# Reading a Charged and Greasy Face: An Antibody Against a Glutaredoxin-like Domain

The surface in question is a greasy patch on two helices, edged with acidic side chains and continued by a short loop. It belongs to the glutaredoxin-like domain from *Aliicoccus persicus*, a relative of small proteins that handle thiol-disulfide chemistry. The binder is an antibody Fv, a heavy and a light variable domain. Structures and outcomes alike are computed, not measured, so every statement about binding here is a prediction.

Target sequence: MKLNFYTRNNCMNCDDGEIQLALALEDYPDVIVEKIDIDTSDALLQKYMLEVPVVEHRGKVIQYGQIDFVTILEYVEKNI

Starting design, heavy and light chains: VH: EVKLVESEGGLVQPGSSMKFSCTASGFTFDLKRMAWVRQVPGKGLEWVANILNDLEVADYLDSLKSRFIISRDNAKNILYLQMSSLKSEDTATYYCARYKRPRGLDYWGQGTTLTVSS VL: DIVMTQSQKFMSTSVGDRVSVTCKASQNAHRFVAWYQQKPGQSPKALIYSISKRVSGVPDRFTGSGSGTDFTLTINNVQSEDLAYFCQQFFELKSTFGGGTKLEIK

Here is the predicted structure of the unmutated complex.
Amino acid sequence: MKLNFYTRNNCMNCDDGEIQLALALEDYPDVIVEKIDIDTSDALLQKYMLEVPVVEHRGKVIQYGQIDFVTILEYVEKNI
Amino acid sequence: EVKLVESEGGLVQPGSSMKFSCTASGFTFDLKRMAWVRQVPGKGLEWVANILNDLEVADYLDSLKSRFIISRDNAKNILYLQMSSLKSEDTATYYCARYKRPRGLDYWGQGTTLTVSS
Amino acid sequence: DIVMTQSQKFMSTSVGDRVSVTCKASQNAHRFVAWYQQKPGQSPKALIYSISKRVSGVPDRFTGSGSGTDFTLTINNVQSEDLAYFCQQFFELKSTFGGGTKLEIK
């Protein structure tokens, strides 16, 4: 399983979301997280600037803005 | 067999620094959250700090955050607690403990005693 | 931060009795609630996790229950040892213990 984590620097919710994602995946070391800085692409900025942080699996947004580890954990438990 | 062994305790003066280590064996250390918990003689348990299997993700009891640093060496299977600006109220037995979600702290060391006294 | 409160520090009881040790959380901790037993001079030992599940090897005379923010460890057939019991929440990375409840056997 691979999750995309769209983020940016100087973003408190993004920093909090990264911690929440780490809590959710603590027992799932085989789940790969691709951390994607939206500031590297104008297309990503246009798409995600108002929504970061975004956790996505295979094109589907699981959660955005405020990430809570329970939501992510339940998704991983159901879909792994 | 899961085994957690804390380094030797000691008697120190107020304002001193001290570092405890905890050597882990019998499990995959780098996959487990680790904790320090302390107990003042005759009192209850107090959580000091947790550190995830990721080296950079840790948290602390708020009153200790400015003076205590938890860290880990996953290559050596060692958990650390660096304590600075020690006060008499830091006198306690310090336990190294392994975290296993959802079970909480499933294995505990024997504890090591810190005494902070003039 | 989630505060865990054990309102009774000491409880008098007798061998064979049924005792309920209570713990209140200041906020919802979900399933991330555990109970520990400590004998004098020893490290704590895990008893109950996920509110009501016994750790392997723990006798069925120990039962955990609770809903919302109120949690109970029930001890049937109290033994003759002088023991302390602690609740813990570990919902996120921060954790807290209740203050502990010590059984005094008479």

Residues are numbered sequentially along each chain, not by an antibody scheme.

On the target, I19, A22 and L23 form one greasy cluster and F69, V70 and L73 another. E18, E26, D27 and E77 supply negative charge, and Y28 and P29 extend the loop. In the starting model, heavy L31 rests on P29, heavy L52 covers A22 and L23, and heavy R33 pairs with E26. Heavy R101 forms a salt bridge with D27, and its side chain hydrogen-bonds to the backbone of L23. From the light chain, R31 pairs with E77, F32 and F91 cover the F69 region, and E92 reaches Q20, L23 and F69.

Each variant below is compared with the working design, the best found up to that point.

## 1. P to K at heavy 102

Heavy P102 lies in CDR-H3 and has no steady contact with the target. The substitution replaces a rigid, uncharged residue with a long, positively charged one.

Put simply, P to K at position 102 is predicted to make this binder stick to the target more tightly, and K102 enters the working design. Its side chain forms a salt bridge with target E26 and a hydrogen bond to the backbone of L23, while its own backbone bonds to D27. Heavy R101 gives up its bond to L23 but now lies against D27. Positive charge beside an acidic loop is the likely benefit.

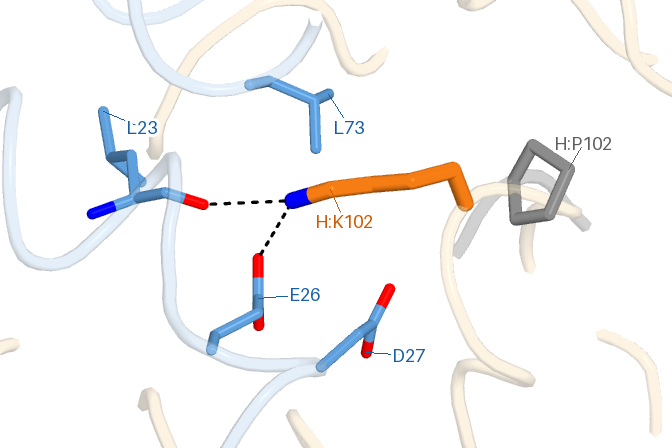
Heavy P102K, with the old side chain gray, the new one orange and target residues L23, E26, D27 and L73 blue. Each close-up shows one of several predicted models, with close polar atoms joined by dashes; some don't hold up in repeat predictions, and the text doesn't count them.

## 2. D to Y at heavy 54

Heavy D54, in CDR-H2, makes no steady contact with the target. Tyrosine removes its negative charge and brings a large aromatic ring with a hydroxyl.

The binder with Y54 is predicted to be a comparable hit to the working design, which stays as it is. The model nevertheless shows new contacts: Y54 hydrogen-bonds to target E18 and packs against E18 and A22. These contacts don't explain the flat result; an added contact need not bring a predicted gain.

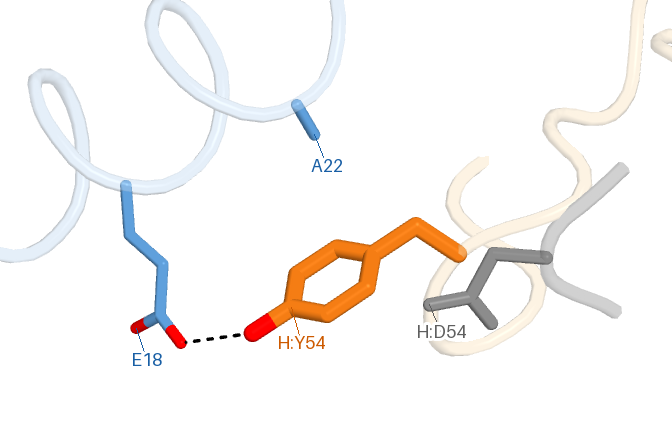
Heavy D54Y beside target residues E18 and A22.

## 3. E to S at light 92

Light E92, in CDR-L3, hydrogen-bonds to target Q20 and packs against L23 and F69. Serine is much shorter and carries no charge.

Introducing S92 into the binder is expected to lower its affinity for the target, so E92 is kept. S92 makes no steady contact. Elsewhere, heavy K102 trades its salt bridge with E26 for one with E77 and loses its bond to the backbone of L23. The short side chain probably cannot replace what glutamate reached.

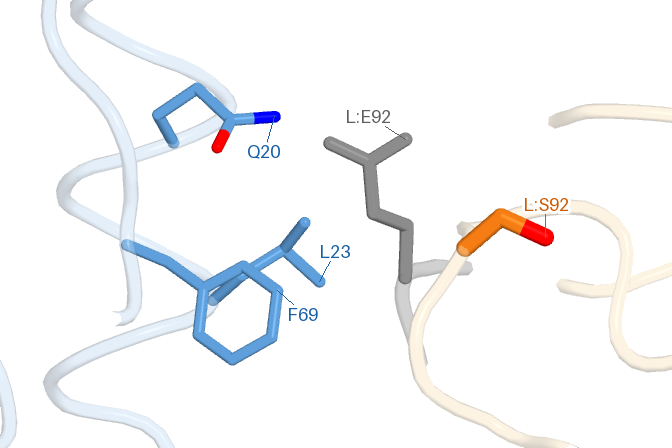
Light E92S beside target residues Q20, L23 and F69.

## 4. E to G at light 92

The same light-chain glutamate, with its contacts to target Q20, L23 and F69, is now replaced by glycine, which has no side chain beyond a hydrogen.

Predicted affinity for the target after E to G at position 92: improved. G92 joins the working design. It keeps only a marginal touch on L23 and F69, while the side chain of heavy N53 gains a hydrogen bond to the backbone of E26. Lost contact alone cannot separate this result from that of serine, which also gave up glutamate's contacts. The contacts leave the difference largely unexplained.

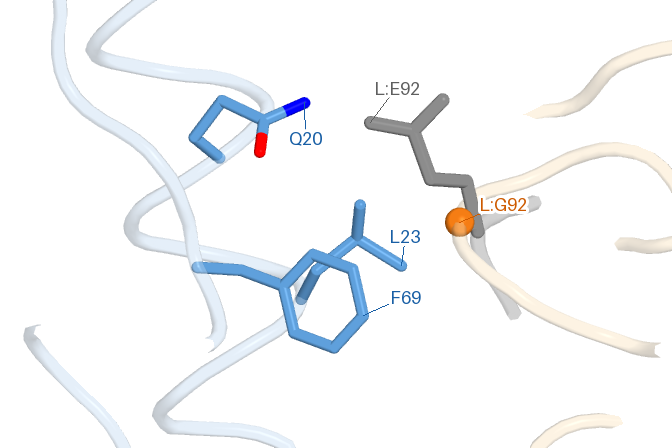
Light E92G beside target residues Q20, L23 and F69.

## 5. G to I at light 92

Light G92 only grazes target L23 and F69. Isoleucine offers a bulky, greasy side chain to a greasy neighborhood.

Put simply, G to I at position 92 is predicted to make this binder stick to the target far less tightly, and G92 stays. The model does not place I92 reliably, so no new contact can be read from it. A plausible reason is that the added bulk is poorly accommodated here, despite its matching polarity.

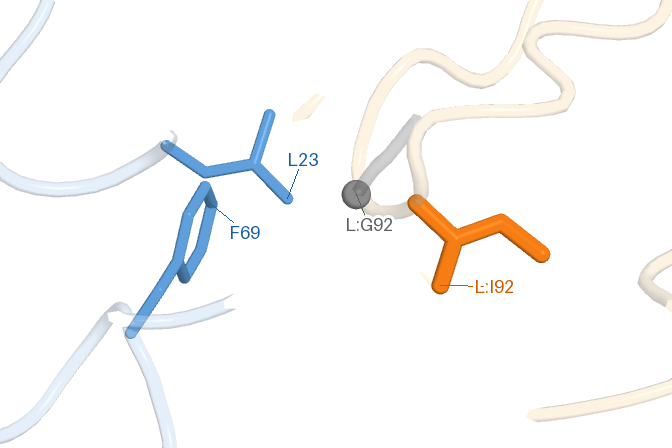
Light G92I beside target residues L23 and F69.

## 6. F to K at light 91

Light F91, in CDR-L3, packs against target F69 and V70. Lysine exchanges its aromatic ring for a flexible chain ending in a positive charge.

The binder with K91 is predicted to be a weaker hit than the working design, which keeps F91. K91 still lies against F69 but no longer covers V70. On the heavy chain, L52 loses A22 and N53 loses its bond to E26. A charged group probably suits this greasy patch less well than a ring does.

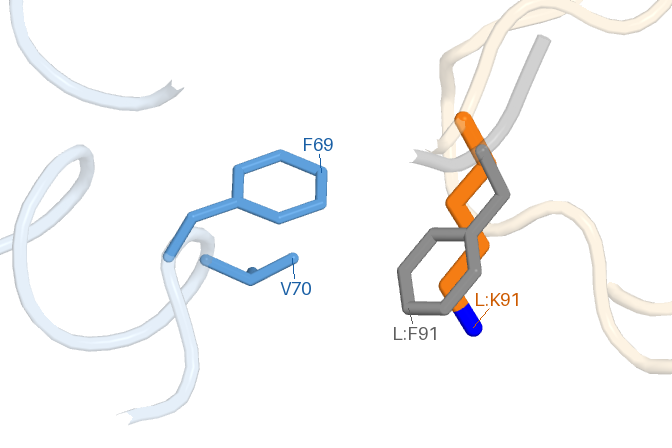
Light F91K beside target residues F69 and V70.

## 7. L to Y at light 93

Light L93, also in CDR-L3, packs against target I19 and L23. Tyrosine is larger, aromatic and partly polar.

Introducing Y93 into the binder is expected to lower its affinity for the target sharply, so L93 remains. Y93 keeps L23 but loses I19. Heavy L52 comes away from both A22 and L23, although heavy K102 gains a hydrogen bond to Y28. The larger side chain may disturb neighboring greasy contacts.

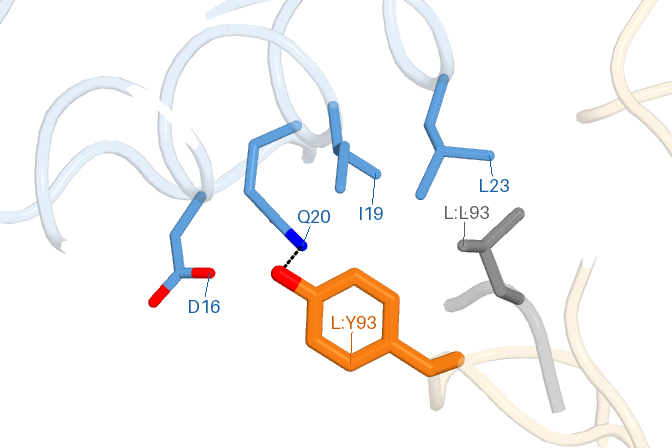
Light L93Y beside target residues D16, I19, Q20 and L23.

## 8. R to V at light 31 with F to L at light 32

Two neighbors in CDR-L1 change together. Light R31 forms a salt bridge with target E77, and light F32 packs against F69. The substitutions remove a positive charge and an aromatic ring.

Predicted affinity for the target after this pair: reduced, by a wide margin. The working design is unchanged. Neither new residue is placed reliably. Losing the charge opposite E77, the ring against F69, or both could be responsible; the pair cannot say which.

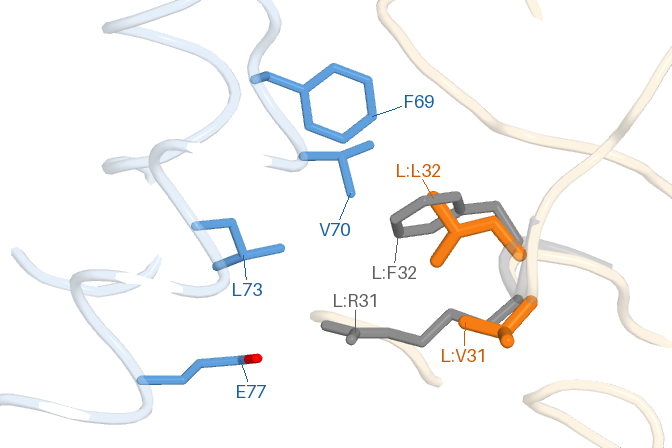
Light R31V and F32L, laid onto the earlier design's pose, beside target residues F69, V70, L73 and E77.

## 9. L to I at heavy 52

Heavy L52, in CDR-H2, packs against target A22 and L23. Isoleucine is equally greasy and similar in size, but branches closer to the backbone.

Put simply, L to I at position 52 is predicted to make this binder stick to the target much less tightly, and L52 stays. I52 makes only slight contact with A22 and L23. Heavy N53 loses its bond to E26 and heavy K102 its salt bridge with D27, while heavy V57 settles on I19. Since polarity hardly changes, side-chain shape is the likelier cause.

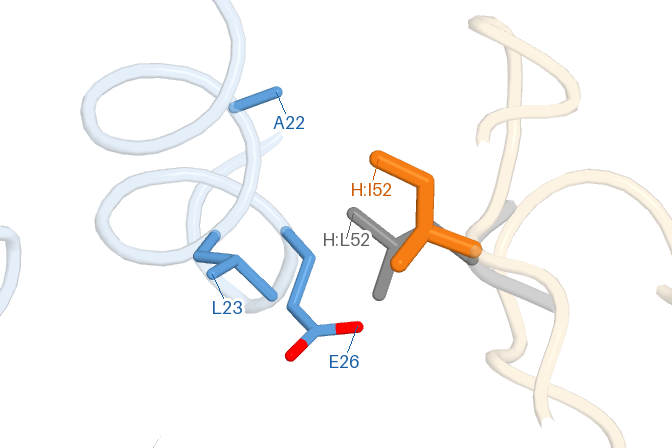
Heavy L52I beside target residues A22, L23 and E26.

## 10. R to S at light 31 with G to I at light 92

Light R31 pairs with target E77, while light G92 only brushes L23 and F69. This variant shortens the first, removing its charge, and enlarges the second.

The binder with both substitutions is predicted to be a far weaker hit than the working design, which is retained. Neither new residue has a dependable position. I92 was already predicted to be strongly unfavorable on its own, so S31 cannot be assigned a share of the loss.

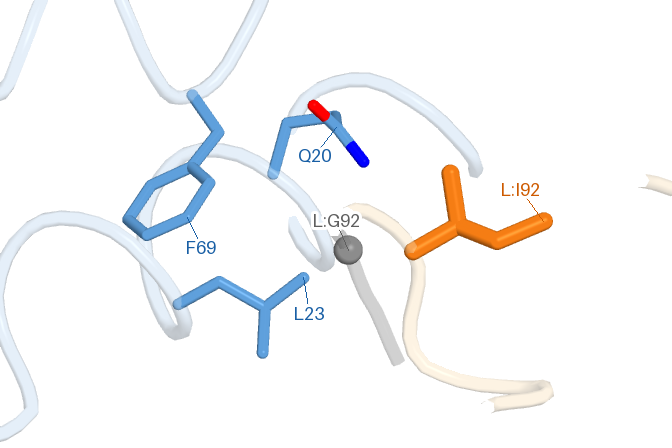
Light G92I beside target residues Q20, L23 and F69.

## 11. V to P at heavy 57

Heavy V57, in CDR-H2, makes slight contact with target I19. Proline is still nonpolar but restricts the backbone.

Introducing P57 into the binder is expected to lower its affinity for the target, so V57 is kept. The touch on I19 disappears, while the backbone of heavy K102 gains a bond to D27. Proline's rigidity may suit this loop poorly, though the small change in contacts does not settle the matter.

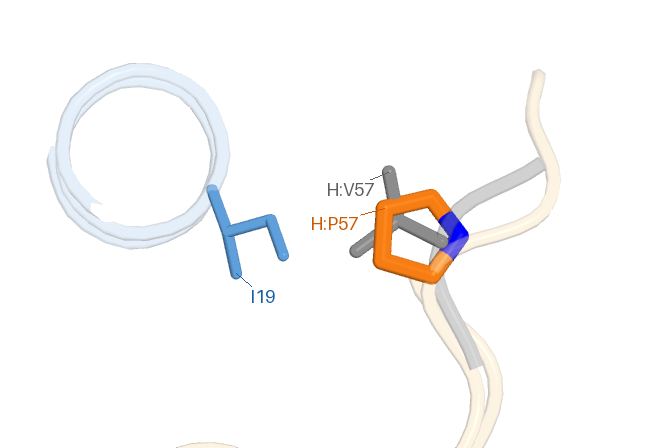
Heavy V57P beside target residue I19.

## 12. Y to F at heavy 99

Heavy Y99, in CDR-H3, has no steady contact with the target. Phenylalanine keeps the ring and drops the hydroxyl.

Predicted affinity for the target after Y to F at position 99: improved. F99 enters the working design and packs against E26. Heavy R101 now forms a salt bridge with E26, bonds to D27 through its backbone and covers F69. In exchange, heavy L52 loses A22, heavy N53 loses its bond to E26, and heavy R33 keeps only its salt bridge there. The less polar ring may favor this rearrangement.

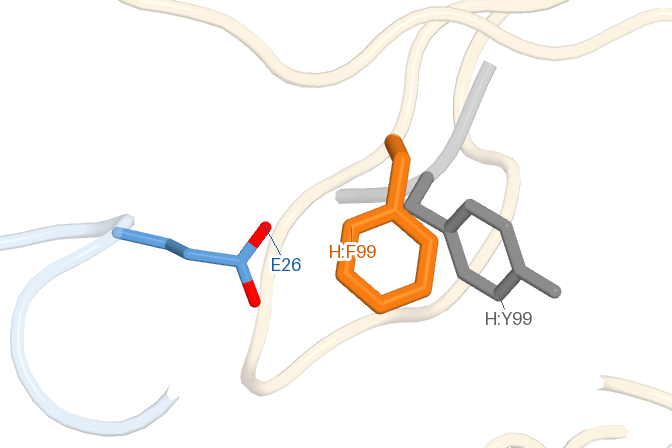
Heavy Y99F beside target residue E26.

## 13. R to Y at heavy 33

Heavy R33, in CDR-H1, forms a salt bridge with target E26. Tyrosine has a ring and a hydroxyl but no positive charge.

Put simply, R to Y at position 33 is predicted to make this binder stick to the target far less tightly, and R33 remains. Y33 cannot be placed with confidence. Loss of the charge opposite E26 is the simplest explanation.

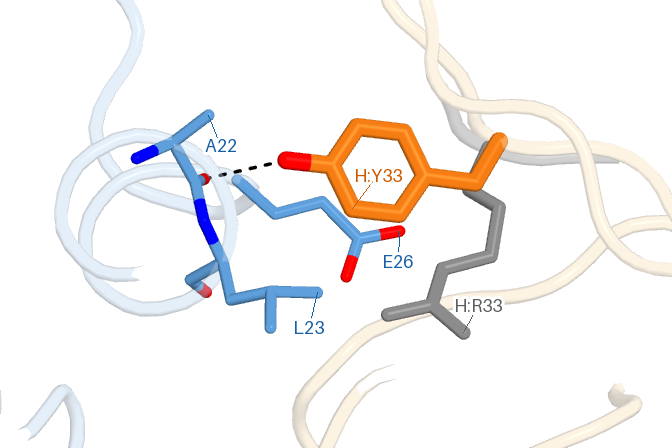
Heavy R33Y beside target residues A22, L23 and E26.

## 14. R to E at heavy 33 with F to L at heavy 99

Both heavy residues meet target E26: R33 through a salt bridge, F99 through packing. The first substitution reverses the charge, and the second replaces a ring with a smaller greasy chain.

The binder with this pair is predicted to be a far weaker hit than the working design, which stands. Neither replacement has a reliable position. E33 would bring negative charge toward negative E26, a likely contributor, but the effect of L99 remains unseparated.

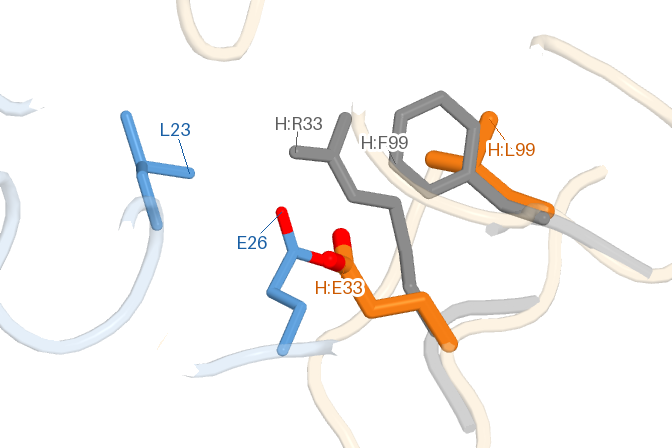
Heavy R33E and F99L, laid onto the earlier design's pose, beside target residues L23 and E26.

## 15. F to Y at light 32

Light F32 now packs against target F69, V70 and L73. Tyrosine keeps the ring and adds a hydroxyl.

Introducing Y32 into the binder is expected to lower its affinity for the target greatly, so F32 stays. Y32 holds F69 but loses V70 and L73. On the heavy chain, L31 leaves P29 and F99 leaves E26, even as R101 gains a salt bridge with D27. The added polar group is probably unwelcome among greasy side chains.

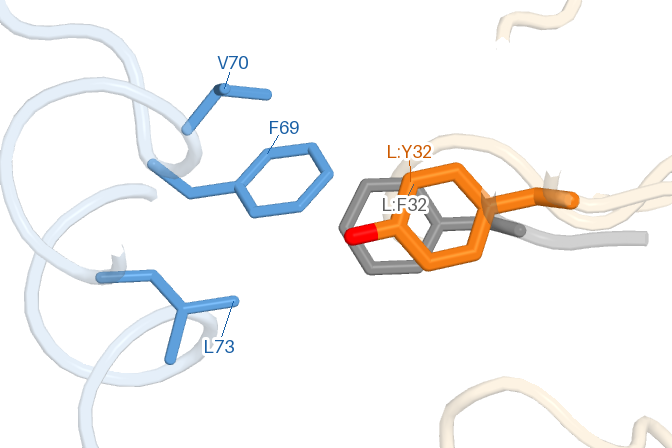
Light F32Y beside target residues F69, V70 and L73.

## 16. R to Q at heavy 33

Heavy R33 and its salt bridge with target E26 are tested again. Glutamine stays polar and able to hydrogen-bond, but is neutral.

Predicted affinity for the target after R to Q at position 33: strongly reduced. R33 is retained. Q33 has no trustworthy placement. As with tyrosine, the missing positive charge is the likely reason; polarity alone does not appear to be enough.

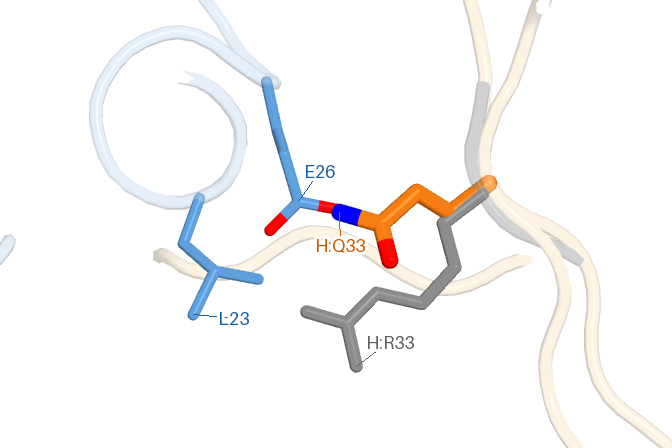
Heavy R33Q, laid onto the earlier design's pose, beside target residues L23 and E26.

## 17. D to Y at heavy 54 with A to V at light 29

Heavy D54 and light A29, in CDR-L1, both lack steady contact with the target. Tyrosine returns at heavy 54, now alongside a slightly larger greasy residue at light 29.

Put simply, this pair is predicted to make the binder stick to the target more tightly, and both substitutions enter the working design. Y54 again bonds to E18 and packs on E18 and A22; V29 touches nothing steadily. Heavy R101 shifts its packing from D27 to L73. Y54 alone brought no predicted gain in an earlier background, so the credit cannot be divided between the pair and the changed surroundings.

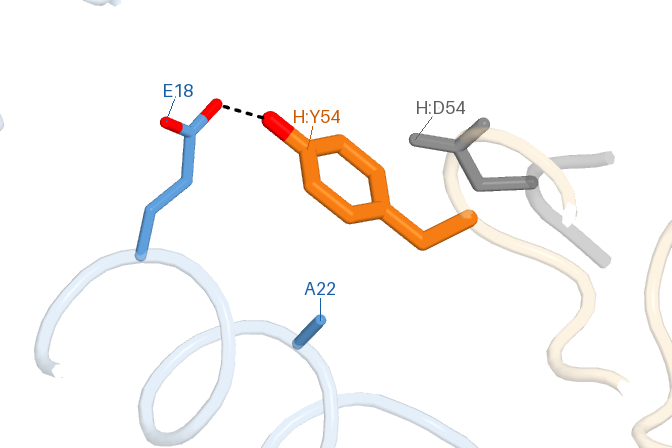
Heavy D54Y beside target residues E18 and A22.

## The final design

This last variant is the overall best, predicted to bind far better than the starting design. It carries Y54, F99 and K102 on the heavy chain, and V29 and G92 on the light.

Final design, heavy and light chains: VH: EVKLVESEGGLVQPGSSMKFSCTASGFTFDLKRMAWVRQVPGKGLEWVANILNYLEVADYLDSLKSRFIISRDNAKNILYLQMSSLKSEDTATYYCARFKRKRGLDYWGQGTTLTVSS VL: DIVMTQSQKFMSTSVGDRVSVTCKASQNVHRFVAWYQQKPGQSPKALIYSISKRVSGVPDRFTGSGSGTDFTLTINNVQSEDLAYFCQQFFGLKSTFGGGTKLEIK

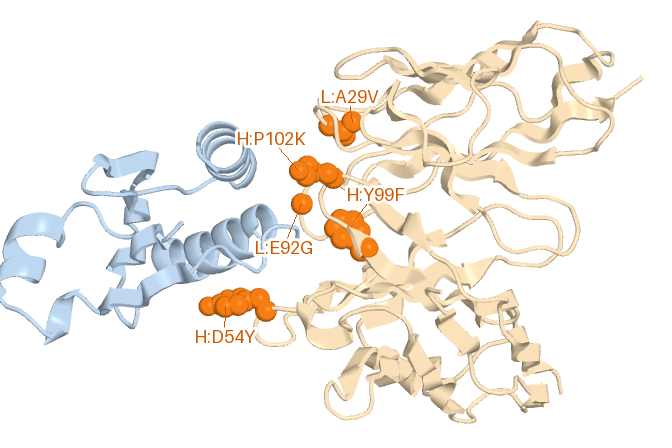
The whole final complex, with the target pale blue, the binder pale orange and the side chains that differ from the start shown as orange spheres.

## What this target wants from a binder

The predictions favor positive charge against the acidic rim. Arginine at heavy 33 faces E26, and every replacement tried there was predicted to be much worse, though glutamate came with a second change. Lysine at heavy 102 helps, and in the final model it reaches D27, Y28 and E77. Arginine at light 31 pairs with E77, but it was changed only in company, so its own weight is uncertain.

The greasy patches favor close-fitting, nonpolar side chains: phenylalanine at light 32 and 91 over F69 and V70, leucine at light 93 over I19 and L23, and leucine at heavy 52 over L23. Matching polarity is not enough, as isoleucine at heavy 52 shows. Phenylalanine is also favored over tyrosine at heavy 99, beside E26. Tyrosine at heavy 54 contacts E18 and A22, but its benefit is unproven apart from valine at light 29.

At light 92, the predictions favor glycine over glutamate, serine or isoleucine. What they advise against is losing the charge at heavy 33, adding polar groups at light 32 or 91, adding bulk at light 92 or 93, and placing proline at heavy 57.